# Shaping a minibinder against a GSKIP domain-containing protein

The starting design is a helical minibinder of 90 residues that lays its first and third helices against a GSKIP domain-containing protein from Brachycera flies.

Target sequence: MENNVNIHPQDEEIIDWRDEAIAIINDVKPHVSEVFISEKLESNNFHIFLNLRTLENRKCCVKVSGSGFQIAGEEYDTTDALTENPEDVFETPYALLTTISEGYVQSFASKLAERMNALA

Starting binder: SEEEEVKKVREEFLELIDELAEFLLSGAKSKEELLEFLQKIMEKAKKIVEKAGEDNEKVDELLDEFQEELEEKFNKQFGSNELKKFYKKR

Binder Leu14, Ile17, Leu24, Leu25, Leu62, Phe66 and Phe74 cover a hydrophobic stripe running from Val105 to Leu119 on the target's C-terminal helix. Around it, binder Glu65 and Glu69 form salt bridges with target Arg115, Lys31 with target Glu91, and Lys76 with target Asp27.

All structures and binding effects here are computed predictions, not laboratory measurements. Each design is made from, and compared with, the best so far, called the template.

## F13Y/K31E/E69L

Predicted binding after F13Y/K31E/E69L is far weaker. In the template, Phe13 grazes target Met116, while Lys31 and Glu69 pair with target Glu91 and Arg115. The variant cannot be placed reliably. Losing both charge pairs and setting a glutamate beside Glu91 may explain this, but no single mutation can be blamed.

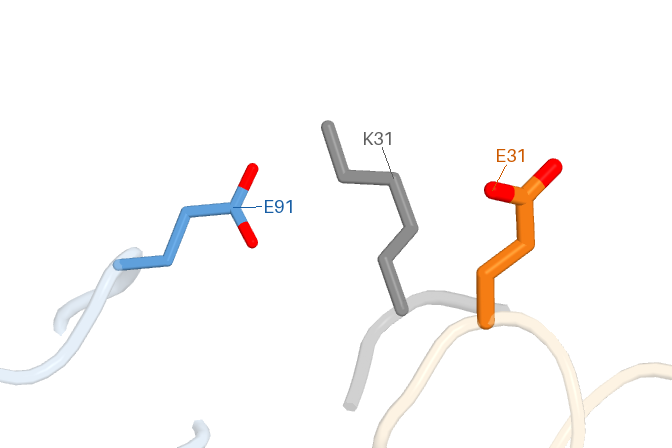
K31E near target Glu91, overlaid on the template's pose, with the old side chain gray, the new one orange and the target blue. These views use one predicted model apiece and draw its polar contacts as dashes; the text counts only contacts that most of the models share.

## G79A

With G79A, the binder is expected to bind about as before. Loop residue Gly79 brushes target Tyr94; alanine makes no lasting contact, and the pose shifts. The template keeps glycine.

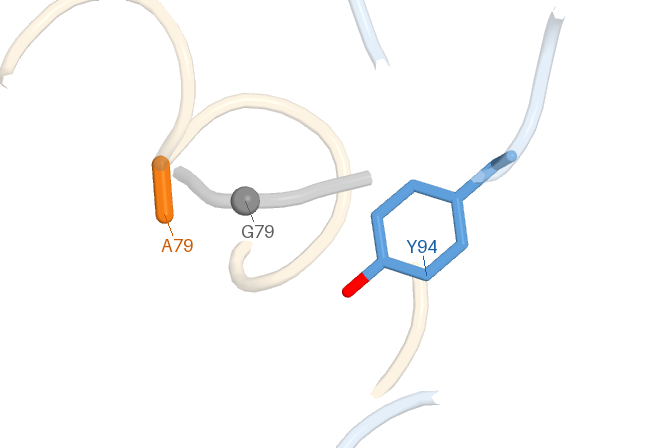
G79A beside target Tyr94.

## F66H

For F66H, the prediction is greatly reduced binding. Phe66, on helix 3, rests against target Met116, whereas the histidine variant has no dependable pose. A smaller, more polar ring is probably a poor partner for methionine's greasy side chain.

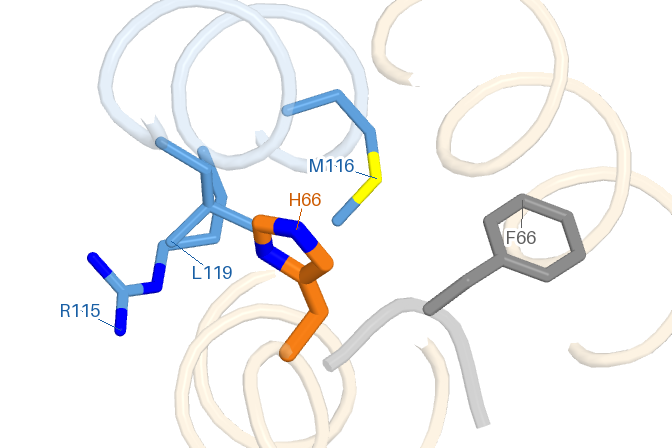
F66H overlaid on the template's pose, with target Arg115, Met116 and Leu119.

## K58Y

Modelled binding after K58Y is about the same. Lys58 only skims target Ala120, and tyrosine finds no steady partner. Elsewhere, binder Lys76 loses its salt bridge, while Gln77 and Phe78 gain contacts with target Tyr94 and Thr92. The mutation is not kept.

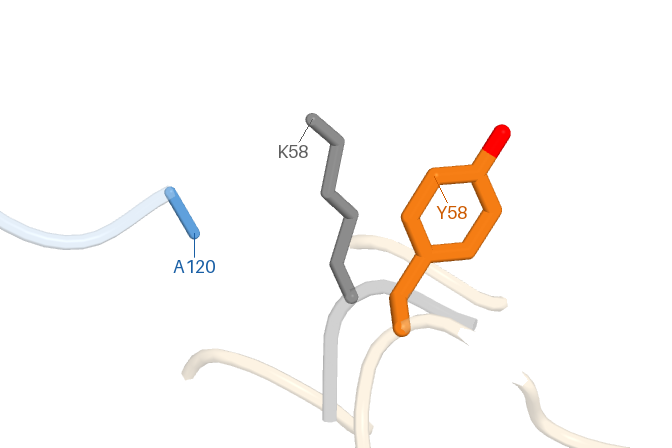
K58Y near target Ala120.

## L14I

With L14I, the binder is predicted to bind far more readily. Leu14, on helix 1, presses on target Ala113; isoleucine only brushes Ala113 and Asn117. The gains lie elsewhere: binder Ile17 reaches Ala113, Leu62 meets target Met116, and Lys73 hydrogen-bonds to target Thr98, although Gln77 leaves target Tyr94.

Isoleucine branches closer to the backbone than leucine, which may let its neighbours settle more snugly. This design becomes the template.

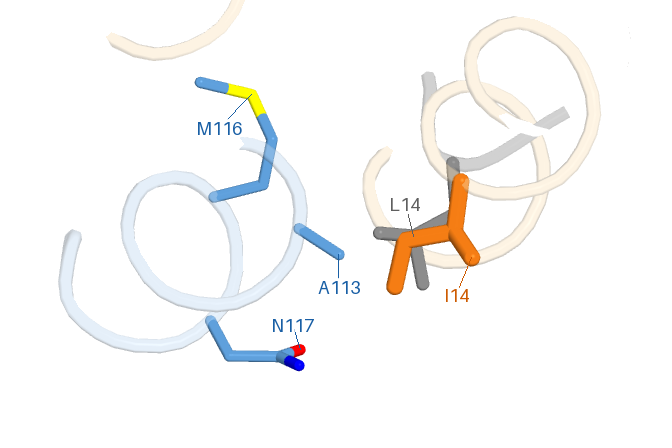
L14I with target Ala113, Met116 and Asn117.

## E65V/K76Q/Q77N

The prediction for E65V/K76Q/Q77N is sharply reduced binding. Val65 still lies against the target helix but cannot pair with its Arg115, and Gln76 gives up the salt bridge to target Asp27. The shorter Asn77 loses a backbone hydrogen bond to target Thr92 and loosens from Ala95 and Thr98. These losses probably add up, though their shares are unknown.

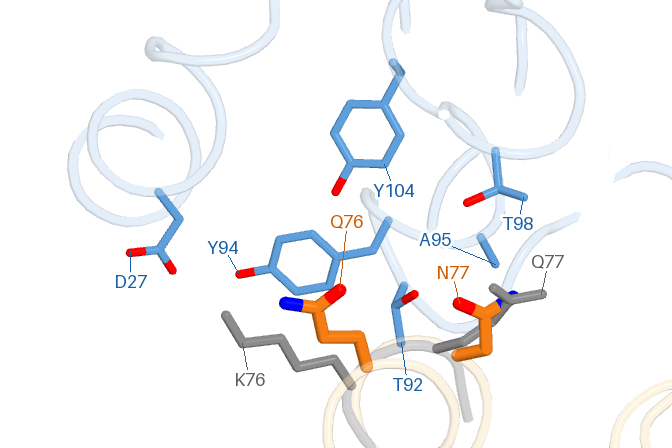
Q77N and K76Q with target Asp27, Thr92, Tyr94, Ala95, Thr98 and Tyr104.

## L24Q

Computed binding after L24Q is far weaker. Leu24 fits against target Thr98 and Val105, which glutamine hardly reaches, and binder Lys73 and Lys76 lose hydrogen bonds. This patch appears to need a hydrophobic side chain, since an amide is costly to strip of water.

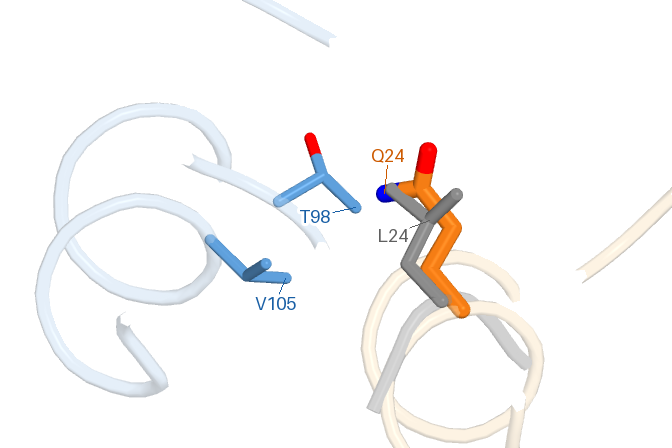
L24Q with target Thr98 and Val105.

## K58I/Q77F

With K58I/Q77F, the binder is expected to bind far less readily. Position 58 remains marginal. Phe77 leaves glutamine's place by target Thr92, Ala95 and Thr98 to lie on Pro93 and Tyr94, and the backbone hydrogen bonds to Thr92 disappear. The bulky ring may displace the end of helix 3, though it is not tested alone.

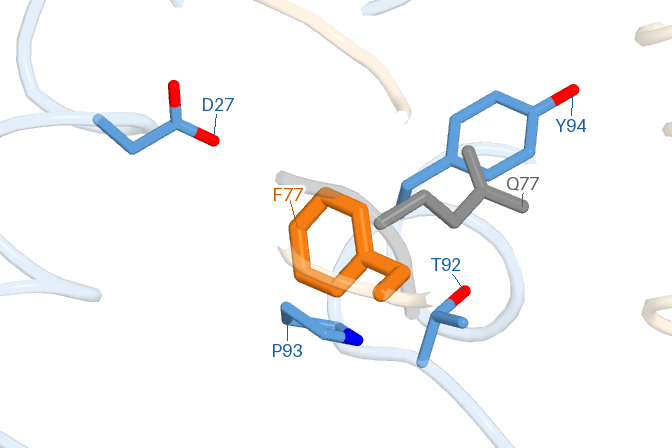
Q77F with target Asp27, Thr92, Pro93 and Tyr94, the old binder overlaid on the new pose.

## A21F/L24T/E69Q

A21F/L24T/E69Q is predicted to reduce binding greatly. Phe21 covers target Val105, Gln106 and Ala109, where alanine makes only slight contact. However, Thr24 lacks leucine's contact with target Thr98, Gln69 cannot form a salt bridge with target Arg115, and binder Leu25 comes off Val105. The larger ring does not rescue the combination and may itself crowd the helices.

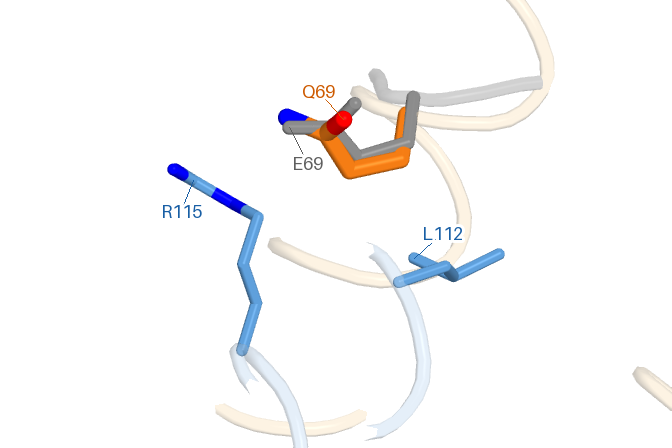
E69Q with target Leu112 and Arg115.

## L62M/K73F

Predicted binding after L62M/K73F is stronger. Met62 keeps leucine's contacts with target Met116 and Leu119. Phe73 gives up lysine's hydrogen bond to target Thr98 but stays on Phe108, and binder Phe13 now settles on Met116.

An aromatic partner plausibly suits Phe108 better than a charged one, and flexible methionine may improve the fit. Either could be responsible, and both enter the template.

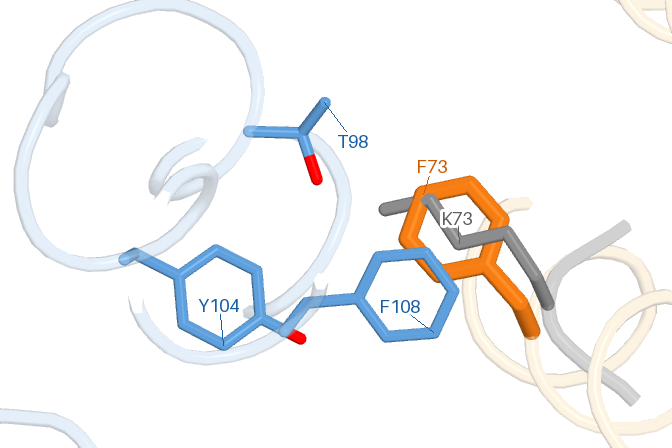
K73F with target Thr98, Tyr104 and Phe108.

## A28R/S80D/F86Y

With A28R/S80D/F86Y, the binder is modelled to bind more readily. Loop residue Ala28 scarcely reaches target Thr99. Arginine lies along target Phe90 and Thr99 and hydrogen-bonds to the backbone of Glu87 and Val89. Position 80 still has no steady partner, and Tyr86 gains only a light touch on target Tyr94.

Arginine's long reach and hydrogen-bond donors offer the likeliest explanation, but its effect is not isolated. All three mutations join the template.

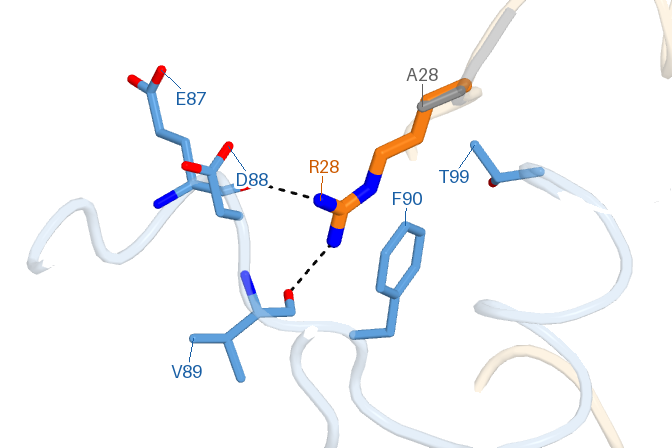
A28R with target Glu87, Asp88, Val89, Phe90 and Thr99.

## A21V/L24V/Y87S

For A21V/L24V/Y87S, the prediction is much poorer binding. In the template, Ala21 sits near target Val105 and Ala109, Leu24 covers target Thr98 and Val105, and Tyr87 leans on target Glu20. No trustworthy pose emerges for the variant. Shortening Leu24 is a reasonable suspect, given the other replacements there.

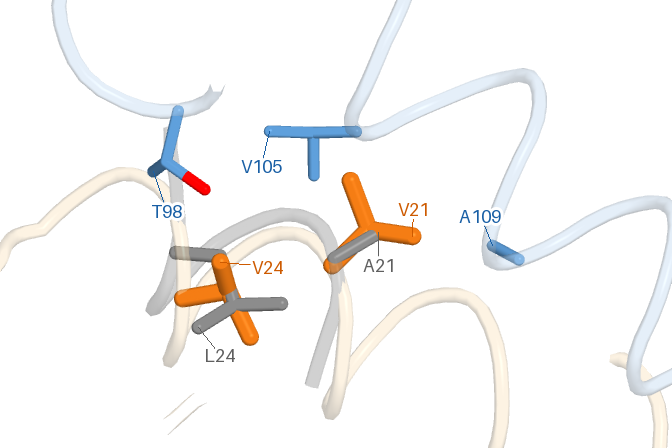
L24V and A21V with target Thr98, Val105 and Ala109.

## R10K/I17L

Computed binding after R10K/I17L is far weaker. Arg10 rests on target Asn117, which lysine merely grazes. Leu17 keeps target Leu112 and Ala113 but loses Ala109. The pose shifts, creating some contacts while pulling binder Val6, Arg28 and Met62 from others. Even conservative mutations, it seems, can unseat helix 1.

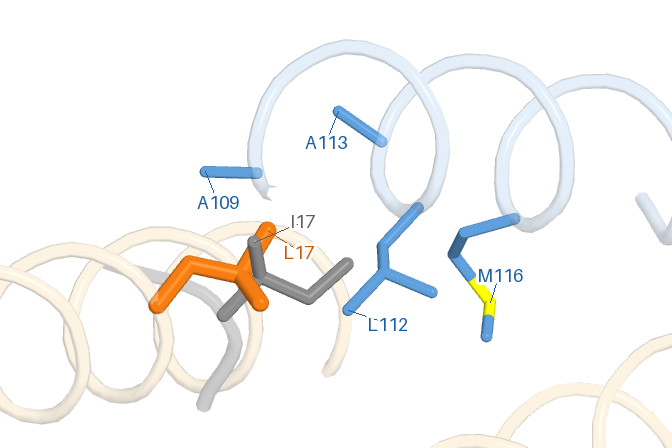
I17L with target Ala109, Leu112, Ala113 and Met116.

## L25T

With L25T, the binder is expected to bind much as before. Threonine retains leucine's contacts with target Glu102 and Val105, suggesting that this partly polar site accepts a smaller residue. New helix 4 contacts, including a salt bridge from Lys85 to target Asp27, bring no clear gain, so Leu25 stays.

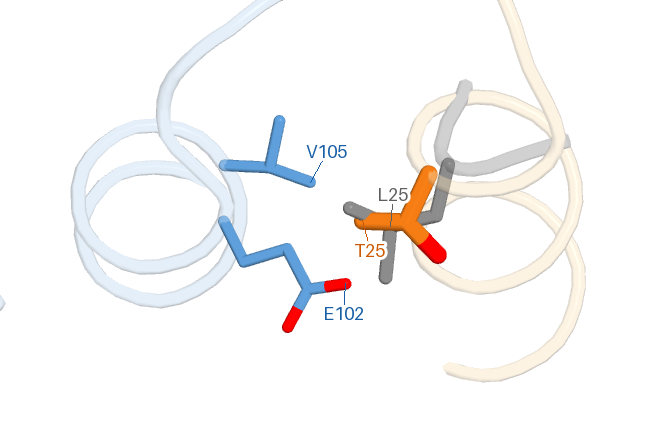
L25T with target Glu102 and Val105.

## N75E

N75E is predicted to make little difference to binding. Neither side chain steadily engages the target from this spot on helix 3, which probably explains why the added charge is tolerated. The template is unchanged.

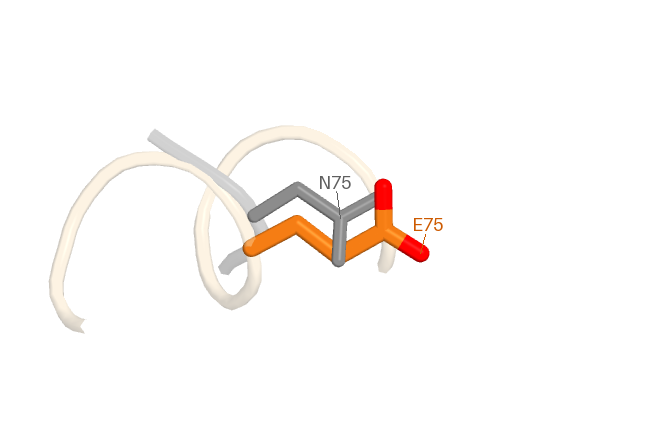
N75E, with no target residue close enough to draw.

## V6A/E69A/K84E

Modelled binding after V6A/E69A/K84E is about the same. Ala6 loses valine's contact with target Ala120, Ala69 loses the salt bridge to target Arg115, and position 84 stays unengaged. Binder Glu72 now pairs with Arg115, which may compensate. The mutations are not kept.

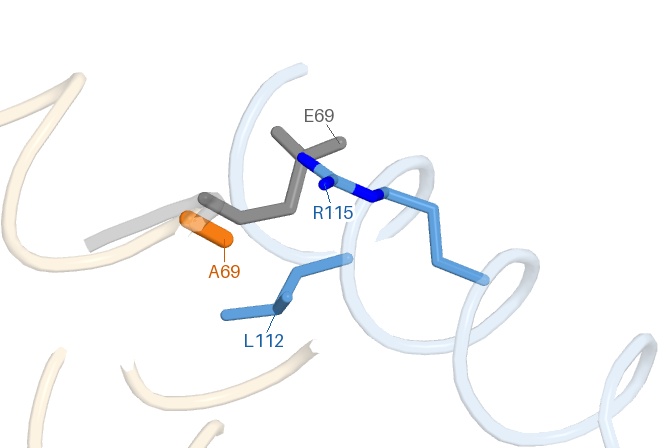
E69A with target Leu112 and Arg115.

## The final design

The best design carries L14I/A28R/L62M/K73F/S80D/F86Y. It is predicted to bind far better than the starting design, with a confidently modelled interface.

Final binder: SEEEEVKKVREEFIELIDELAEFLLSGRKSKEELLEFLQKIMEKAKKIVEKAGEDNEKVDEMLDEFQEELEEFFNKQFGDNELKKYYKKR

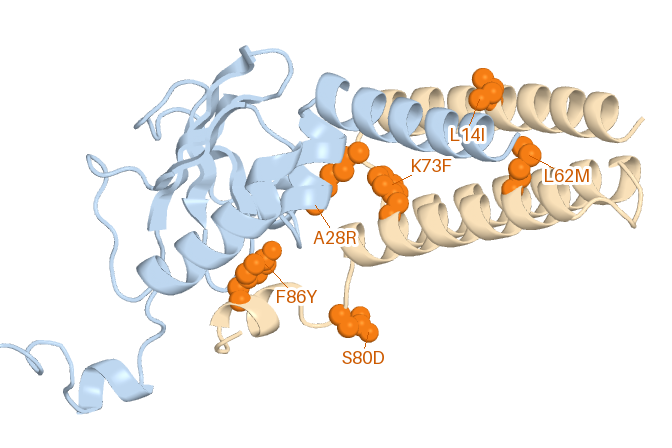
The final complex, with the target pale blue, the binder pale orange and side chains that differ from the start as orange spheres.

## What this target wants from a binder

The predictions favor closely fitted hydrophobic side chains along the target's C-terminal helix: binder Ile14 and Ile17 around target Ala113, Leu24 on target Val105, and Phe66 on target Leu112 and Met116. Binder Met62 and Phe73, favored as a pair, cover target Leu119 and Phe108.

At the rim, they favor acidic partners for target Arg115, binder Gln77 beside target Thr92 and Thr98, and probably Arg28 reaching the target backbone at Glu87 and Val89. Binder positions 25, 58, 75 and 79 each tolerate the single mutation tested.

The predictions argue against polar replacements at binder positions 24 and 66. Less certainly, because these mutations come in groups, they also disfavor enlarging Ala21, reversing the charge of Lys31, or replacing Arg10, Ile17 or Gln77.